# Refining a minibinder against cytochrome c

The target was cytochrome c from Alteromonadaceae.

Target sequence: MKSFTQSLAKCTLVAALLGASSITVAAEMSVKQAKSAVEFRQSIFQLLKSNIGPLGAMAKGRIPMNEAVIETNAIRMEQLSFMITDYFKADTRGTGVKSGSLDKIWEDQAGFAQKAQDLSTASAALLATVKAKDTANYKSAIGAVGKTCKACHDDYKAD

Starting binder sequence: SEEDSEEMEELLKELRELLKKLWKKNGDKDDEEEMKFAIDQNVNGYRRIGDIEALKDMIEELKEELAQ

Structure prediction before any mutation:
């Protein structure tokens, strides 16, 4: 009688520990994956900001136009905008991970994807402009990229 | 050459100082980190091109701009 009762108690404890461990491991992996996705998306936006800033300064006359910098940064921004779409594929809602203004992305995925595409299109147009040495249109092409970044930035800031 | 590299770096130092002046003249807000990053990228752009005559021309244009 004692051996049978002790065996049931041992099996119950082992099952509870395995069940709790499995649930904990699964929940930790899901939250950890969501945190990483949010951090990478935020990092992409910081890098975009760092690449548009000098071009905006050129367009405003704070520094002279520099074709090598315009070409380099247009290429970078197009590539970064492609990365936005990839890192947005993971649905992080329901994990408890929040990113503040990034919550709006999940409310309007189609609108967010369109903004990423607008940035890619404007960046490619700027690259074509500088490769053609179309100097008369550098300011307006930079301005077009800035409009797509500003629209994204305005969606990040809560009014 | 080594002489061209030394001349390039001296011109880039002069360019950096002129770009700081232009930035301060043409802006209504003063973010030191933004200025440093934009100027560094611009200077490195001229270094990558490696065209000493184009750099001298730009320096002359900046001096004229700052005199206005």

All structures and effects on binding described here were computed, not measured.

## The contacts around the target's Arg62–Asn66 loop

The variant N42S+L62Y was predicted to impair binding relative to the starting design. Asn42, on binder helix 2, had rested against target Ile63 and Asn66 and hydrogen-bonded to the backbone of target Pro64, which Leu62 on binder helix 3 only grazed. The variant could not be placed reliably on the target. Serine may have been too short to reach the loop, or tyrosine too large to sit beside it, but their effects could not be separated. The starting design was retained.

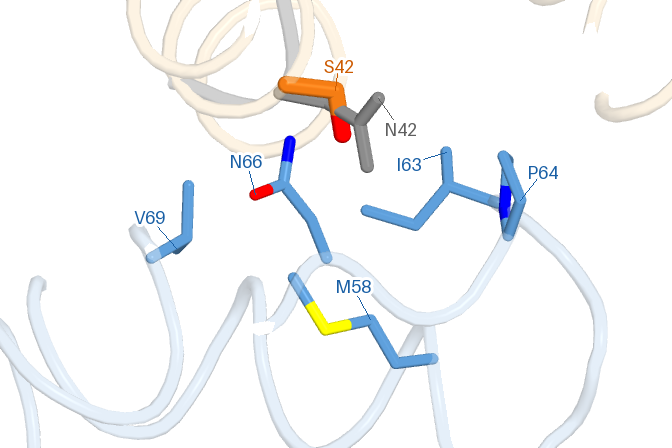
N42S overlaid on the earlier design's pose, with the old side chain in gray, the new one in orange, and target Met58, Ile63, Pro64, Asn66 and Val69 in blue. Each close-up shows one of several predicted models, with close polar atoms joined by dashes; the text goes by what most predictions agree on, which may be fewer bonds.

With L22Y+E61Y, predicted affinity was higher. On binder helix 1, Leu22 had lain against target Arg62 and Ile63, and the larger Tyr22 kept those contacts while extending to Pro64. On helix 3, Glu61 had made no lasting contact, whereas Tyr61 brushed the same proline. Elsewhere, binder Trp23 lost a backbone hydrogen bond to target Arg62, and binder Arg48 came near the like charge of target Arg76. Aromatic rings often stack well on proline, which may explain the net gain, although neither tyrosine was tested alone. This variant became the best design so far.

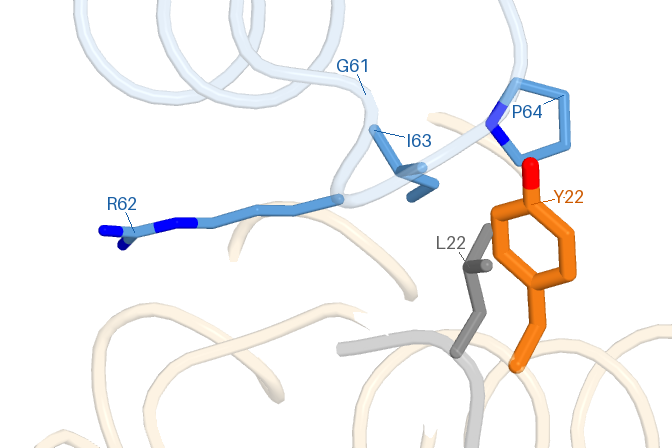
L22Y beside target Gly61, Arg62, Ile63 and Pro64.

E10K was predicted to be neutral. The substitution reversed a charge on binder helix 1, but neither glutamate nor lysine engaged the target consistently. Charge apparently mattered little this far from the interface, and Glu10 was kept.

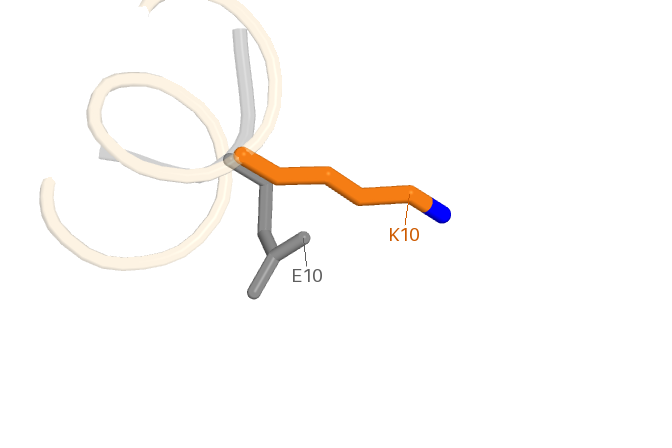
E10K, with no target residue near enough to be drawn.

E34A+M58F was predicted to impair binding severely and was discarded. Glu34 on binder helix 2 had formed a salt bridge with target Arg62, and Met58 on binder helix 3 had pressed against target Pro64. The variant gave no dependable model of the complex. Alanine cannot pair with a charge, and a rigid phenyl ring may not fit where a flexible methionine did, so either substitution could have contributed.

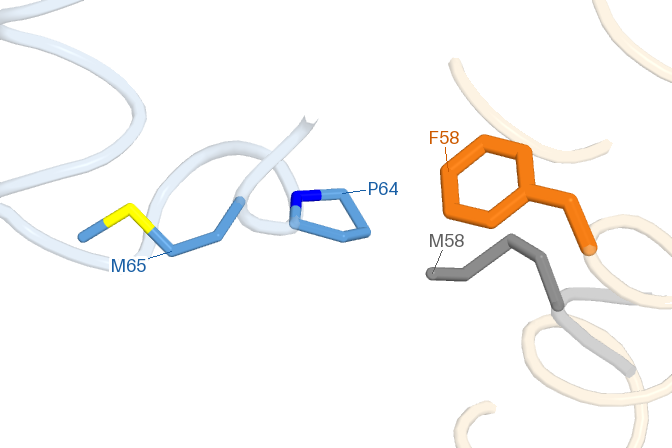
The binder's M58F substitution beside target Pro64 and Met65.

## The target-facing side of helix 2

Predicted affinity was lower for Q41L. Binder Gln41 had lain against target Pro54 and Val69 while hydrogen-bonding to Asn73, and with leucine the binding mode became uncertain. Leucine offers similar bulk but has no amide, which suggests that this site on helix 2 needed a hydrogen-bonding group despite its partly nonpolar surroundings. Gln41 stayed.

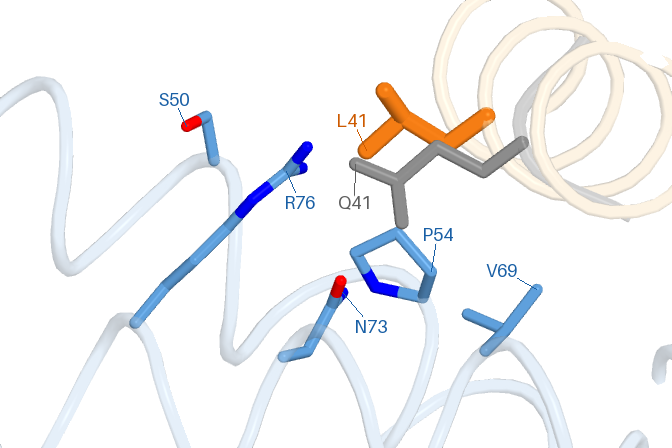
Q41L among target Ser50, Pro54, Val69, Asn73 and Arg76.

Y46K was predicted to be deleterious and was not adopted. Tyr46 on binder helix 2 had only skimmed target Asn66, yet the lysine variant had no well-defined position on the target. So light a contact does not explain the loss. The ring may have supported the binder's own structure, or a positive charge may have been unwelcome here.

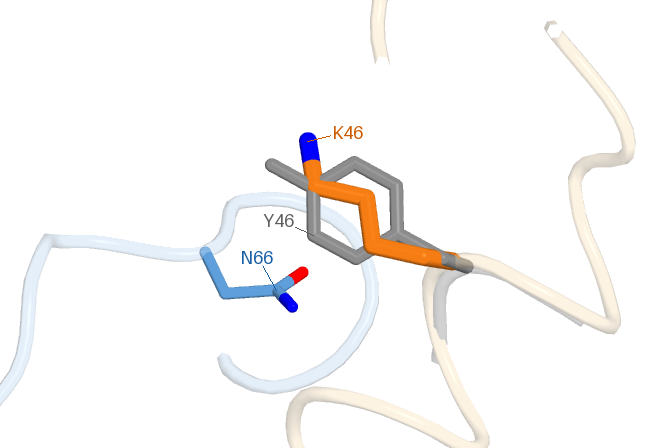
Y46K near target Asn66.

E34A, now made alone, was predicted to impair binding. Alanine removed the carboxylate that had paired with target Arg62, and the complex could no longer be modelled with confidence. This isolated a role for binder Glu34, plausibly as a countercharge to the arginine. The loss was smaller than with E34A+M58F, implying that the phenylalanine had added a penalty in that pair. Glu34 was retained.

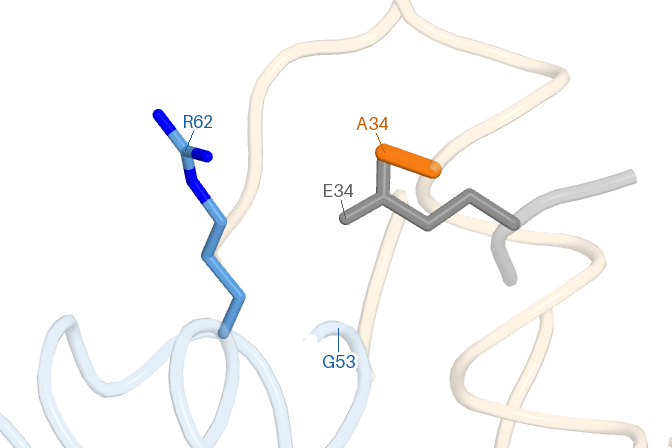
E34A with target Gly53 and Arg62.

For Q41R+L62F, predicted affinity was much lower. In the best design so far, binder Gln41 contacted target Pro54, Val69 and Asn73, and binder Leu62 now sat against target Pro64. No reliable arrangement emerged for the variant, which was dropped. Arginine can donate hydrogen bonds, but it is longer than glutamine and charged, while phenylalanine needs more room than leucine. Either could have disturbed a close fit.

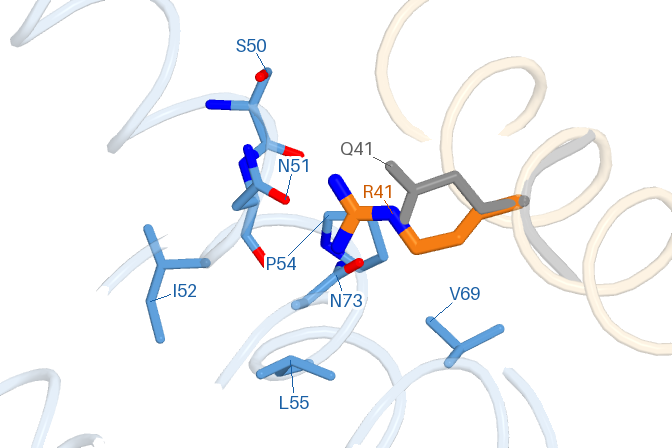
Q41R overlaid on the earlier design's pose, near target Ser50, Asn51, Pro54, Val69 and Asn73.

N42H was predicted to improve binding. In the best design so far, binder Asn42 touched target Ile63 and Asn66 and hydrogen-bonded to Asn66 through both side chain and backbone, but it lacked the bond to the backbone of target Pro64 seen at the start. His42 preserved the existing contacts and recovered that bond. The imidazole ring has a slightly longer reach than the asparagine amide and can both donate and accept, which probably let it engage both loop residues at once. His42 was carried forward with Tyr22 and Tyr61.

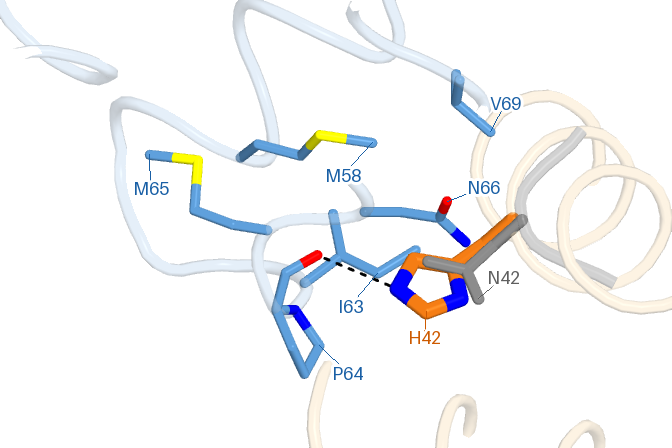
N42H beside target Met58, Ile63, Pro64, Met65, Asn66 and Val69.

The pair R48L+Y61M was predicted to be deleterious. Arg48 on binder helix 2 had leaned on target Thr72 and hydrogen-bonded to it, despite the nearby positive charge of target Arg76. Leu48 removed that potential repulsion but made no persistent contact. Binder Met61 lay against target Pro64, as Tyr61 by now did, and binder Gln41 regained contact with target Val69. Losing the hold on Thr72 is a plausible cause, although removal of the aromatic ring at position 61 may also have mattered. Neither substitution was kept.

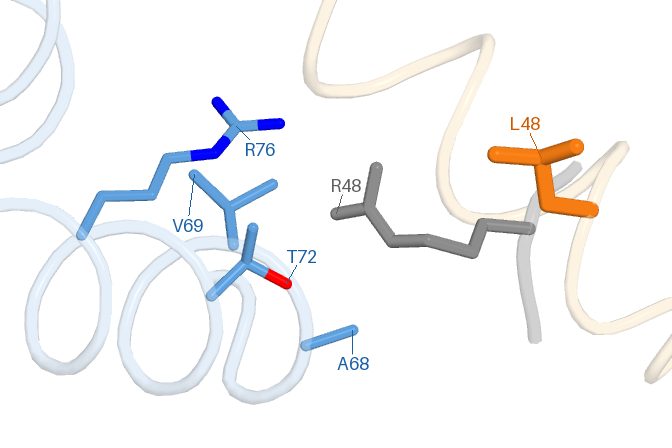
R48L facing target Ala68, Val69, Thr72 and Arg76.

H42N+Y46L lowered predicted affinity sharply and was set aside. Back at binder position 42, asparagine still touched target Ile63 and Asn66 and kept a side-chain hydrogen bond to Asn66. It lacked both the bond to the Pro64 backbone and the one from its own backbone to Asn66. Binder Leu46, like Tyr46, merely grazed target Asn66. The reversal presumably surrendered the benefit of histidine, and the size of the loss hints at a further cost from leucine.

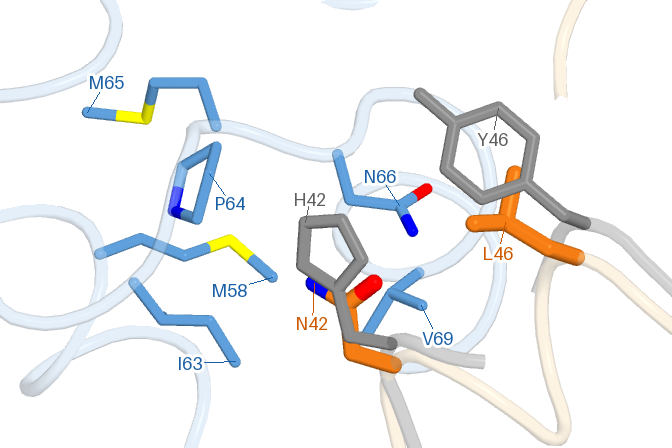
H42N+Y46L with target Met58, Ile63, Pro64, Met65, Asn66 and Val69.

H42F+I49M was predicted to be strongly deleterious. Binder Phe42 covered target Ile63, Pro64 and Asn66 and kept its backbone hydrogen bond to Asn66, but its ring could not make the polar contacts of histidine. Farther along helix 2, Ile49 had rested on target Ala68, whereas Met49 found no stable partner. The result was consistent with a need for polar ring atoms at position 42 and a compact, branched side chain at 49, without showing which mattered more. Both substitutions were rejected.

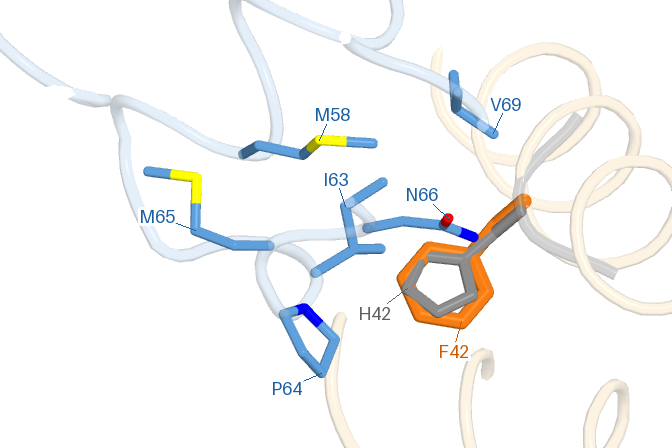
H42F beside target Met58, Ile63, Pro64, Met65, Asn66 and Val69.

## The surfaces facing target Pro64, Pro54 and Ser50

L62F on its own was predicted to impair binding greatly. Leu62 on binder helix 3 had fitted against target Pro64, and with phenylalanine the binder could not be positioned convincingly. Binder Tyr22, Met58 and Tyr61 also bordered that proline, so there may have been no space for another ring. Crowding would also fit the losses in the earlier pairs containing L62Y or L62F. Leu62 remained.

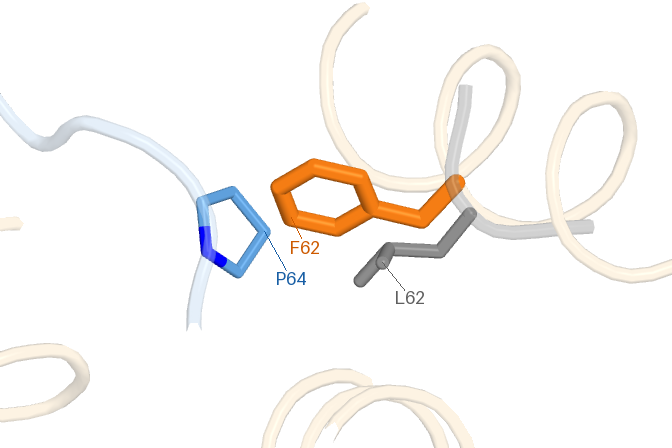
L62F next to target Pro64.

Predicted affinity was far lower with A38F+Q41Y, and the pair was not pursued. Ala38 and Gln41, about one turn apart on binder helix 2, had both touched target Pro54, with Gln41 also hydrogen-bonding to target Asn73. The variant's contacts were too uncertain to interpret. Large rings may have held the helix away from the target, though the effect of A38F was not isolated. Every variant that replaced Gln41 had lower predicted affinity.

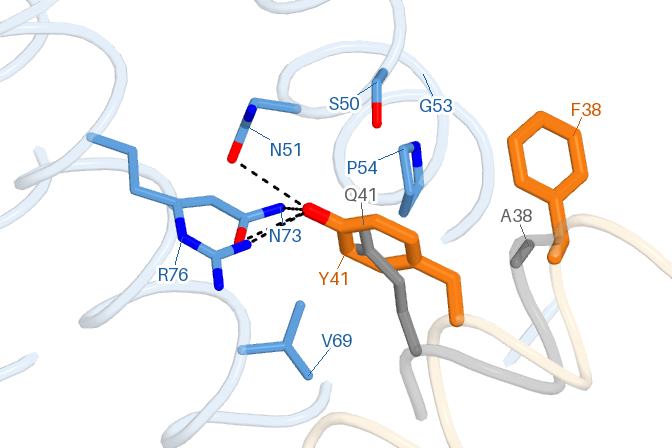
A38F+Q41Y among target Ser50, Asn51, Gly53, Pro54, Val69, Asn73 and Arg76.

F37N was predicted to improve binding greatly. Phe37 on binder helix 2 had lain across target Ser50 and Pro54. Asn37 gave up that packing and instead hydrogen-bonded to both the side chain and the backbone of Ser50. A phenyl ring can cover polar groups without satisfying them, so the smaller amide probably matched this patch better. Asn37 joined Tyr22, His42 and Tyr61 in the best design so far.

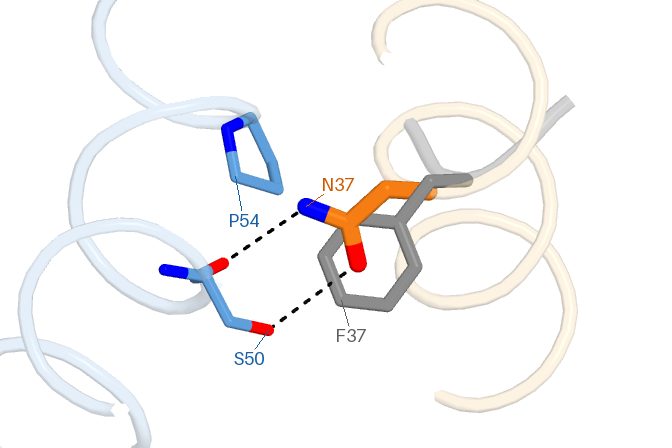
F37N beside target Ser50 and Pro54.

## The rim of the interface

Y46H+E53Q left predicted affinity essentially unchanged. Binder His46 brushed target Asn66 just as tyrosine had, and position 53 on helix 3 made no sustained contact as either glutamate or glutamine. The salt bridge between binder Glu34 and target Arg62 reappeared in this model, but brought no evident net gain. The variant was not carried forward.

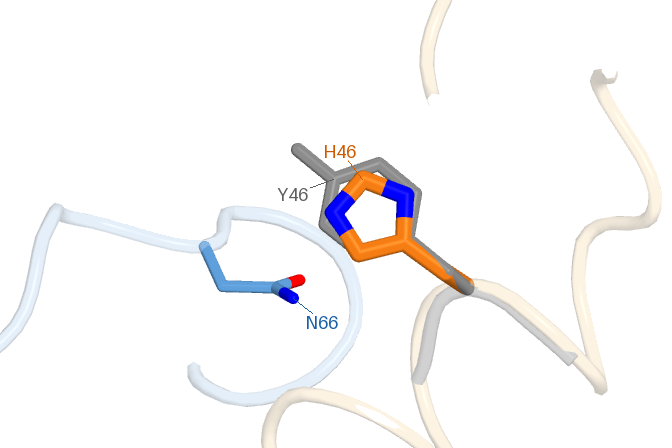
Y46H, from the Y46H+E53Q variant, near target Asn66.

Taken alone, Y46H was predicted to be neutral. The glancing contact with target Asn66 persisted, and the agreement with the preceding variant suggested that E53Q had done little. Histidine was thus tolerated at binder position 46 where lysine was not, while leucine had appeared only in a deleterious pair. A flat aromatic ring may be the useful feature here. Tyr46 was kept.

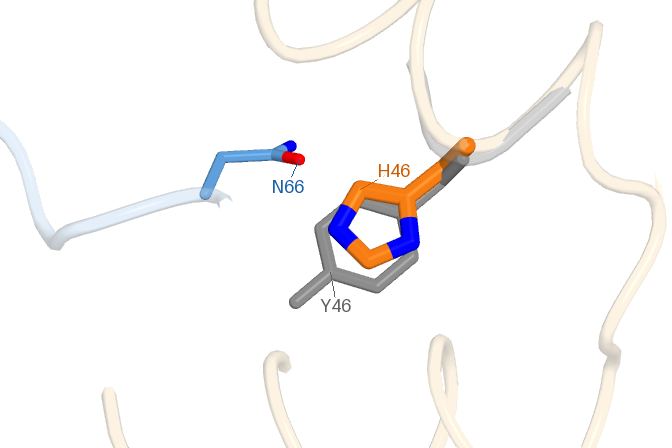
Y46H as a single substitution, near target Asn66.

K36E+E53Q was predicted to have no appreciable effect on binding. Neither position 36 on binder helix 2 nor position 53 on helix 3 held a contact with the target, before or after substitution. As with E10K, charges outside the binding surface seemed to have little influence, and the best design so far stood.

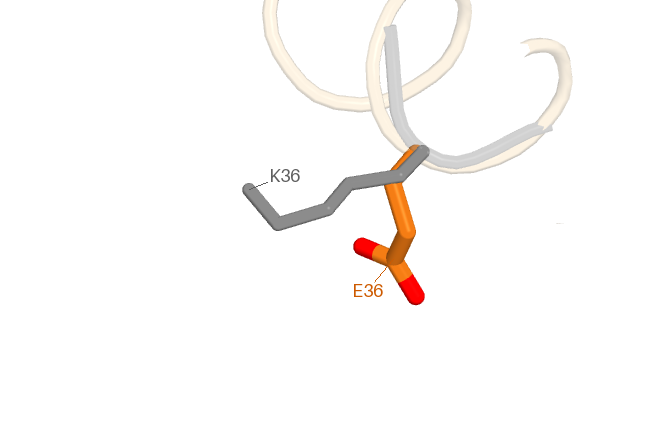
K36E, with no target residue close enough to be shown.

D28L was predicted to be highly deleterious and was discarded. Asp28, in the loop between binder helices 1 and 2, had made only marginal contact with target Arg62, yet the leucine variant yielded no trustworthy binding mode. That contact alone does not account for so large an effect. Aspartate often stabilizes turns and the starts of helices, and its charge could also have attracted the arginine, but both explanations are conjecture.

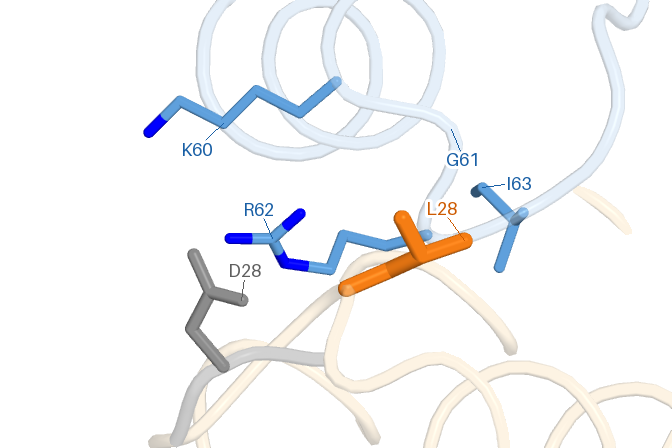
D28L overlaid on the earlier design's pose, near target Lys60, Gly61, Arg62 and Ile63.

## The interface as a whole

The best design overall carried L22Y+F37N+N42H+E61Y. Its predicted affinity was much higher than that of the starting design, and its interface was modelled with confidence.

Final binder sequence: SEEDSEEMEELLKELRELLKKYWKKNGDKDDEEEMKNAIDQHVNGYRRIGDIEALKDMIEYLKEELAQ

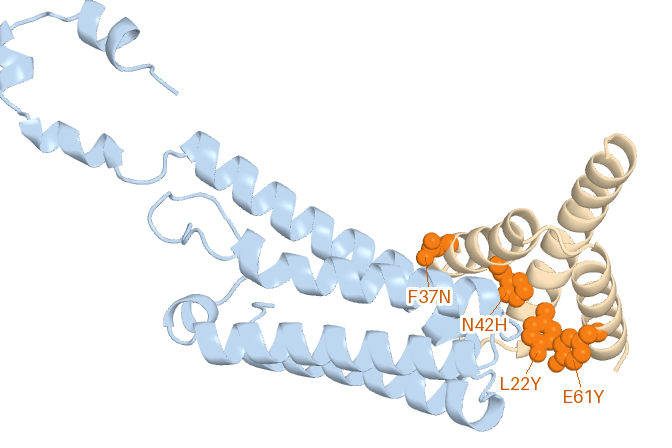
The final complex, with the target in pale blue, the binder in pale orange, and the side chains that differ from the start as orange spheres.

The predictions favored a binder that wrapped the target's Arg62, Ile63 and Pro64 in nonpolar and aromatic side chains. Leu19, Tyr22 and Trp23 did this from helix 1, while Met58, Tyr61 and Leu62 met the proline from helix 3. Tyrosines at 22 and 61 were predicted to be beneficial as a pair, but positions 58 and 62 fared better with methionine and leucine than with rings.

Along binder helix 2, the predictions favored polar side chains matched to particular partners. Asn37 hydrogen-bonded to target Ser50, Gln41 to target Ser50 and Asn73, and His42 to target Asn66 and the Pro64 backbone. Binder Arg48 bonded to target Thr72 despite the like charge nearby. Alongside them, the small Ala38 fitted against target Pro54 and the branched Ile49 against target Ala68, although positions 38, 48 and 49 were varied only in pairs.

The predictions argued against removing the binder's acidic Asp28 or Glu34 near target Arg62, placing lysine at position 46, adding bulk at 58 or 62, or exchanging the hydrogen-bonding side chains of helix 2 for hydrophobic ones. Charge changes at binder positions 10, 36 and 53 offered little. Above all, they favored close but uncrowded packing around target Pro64, together with amides at binder positions 37 and 41 and histidine at 42.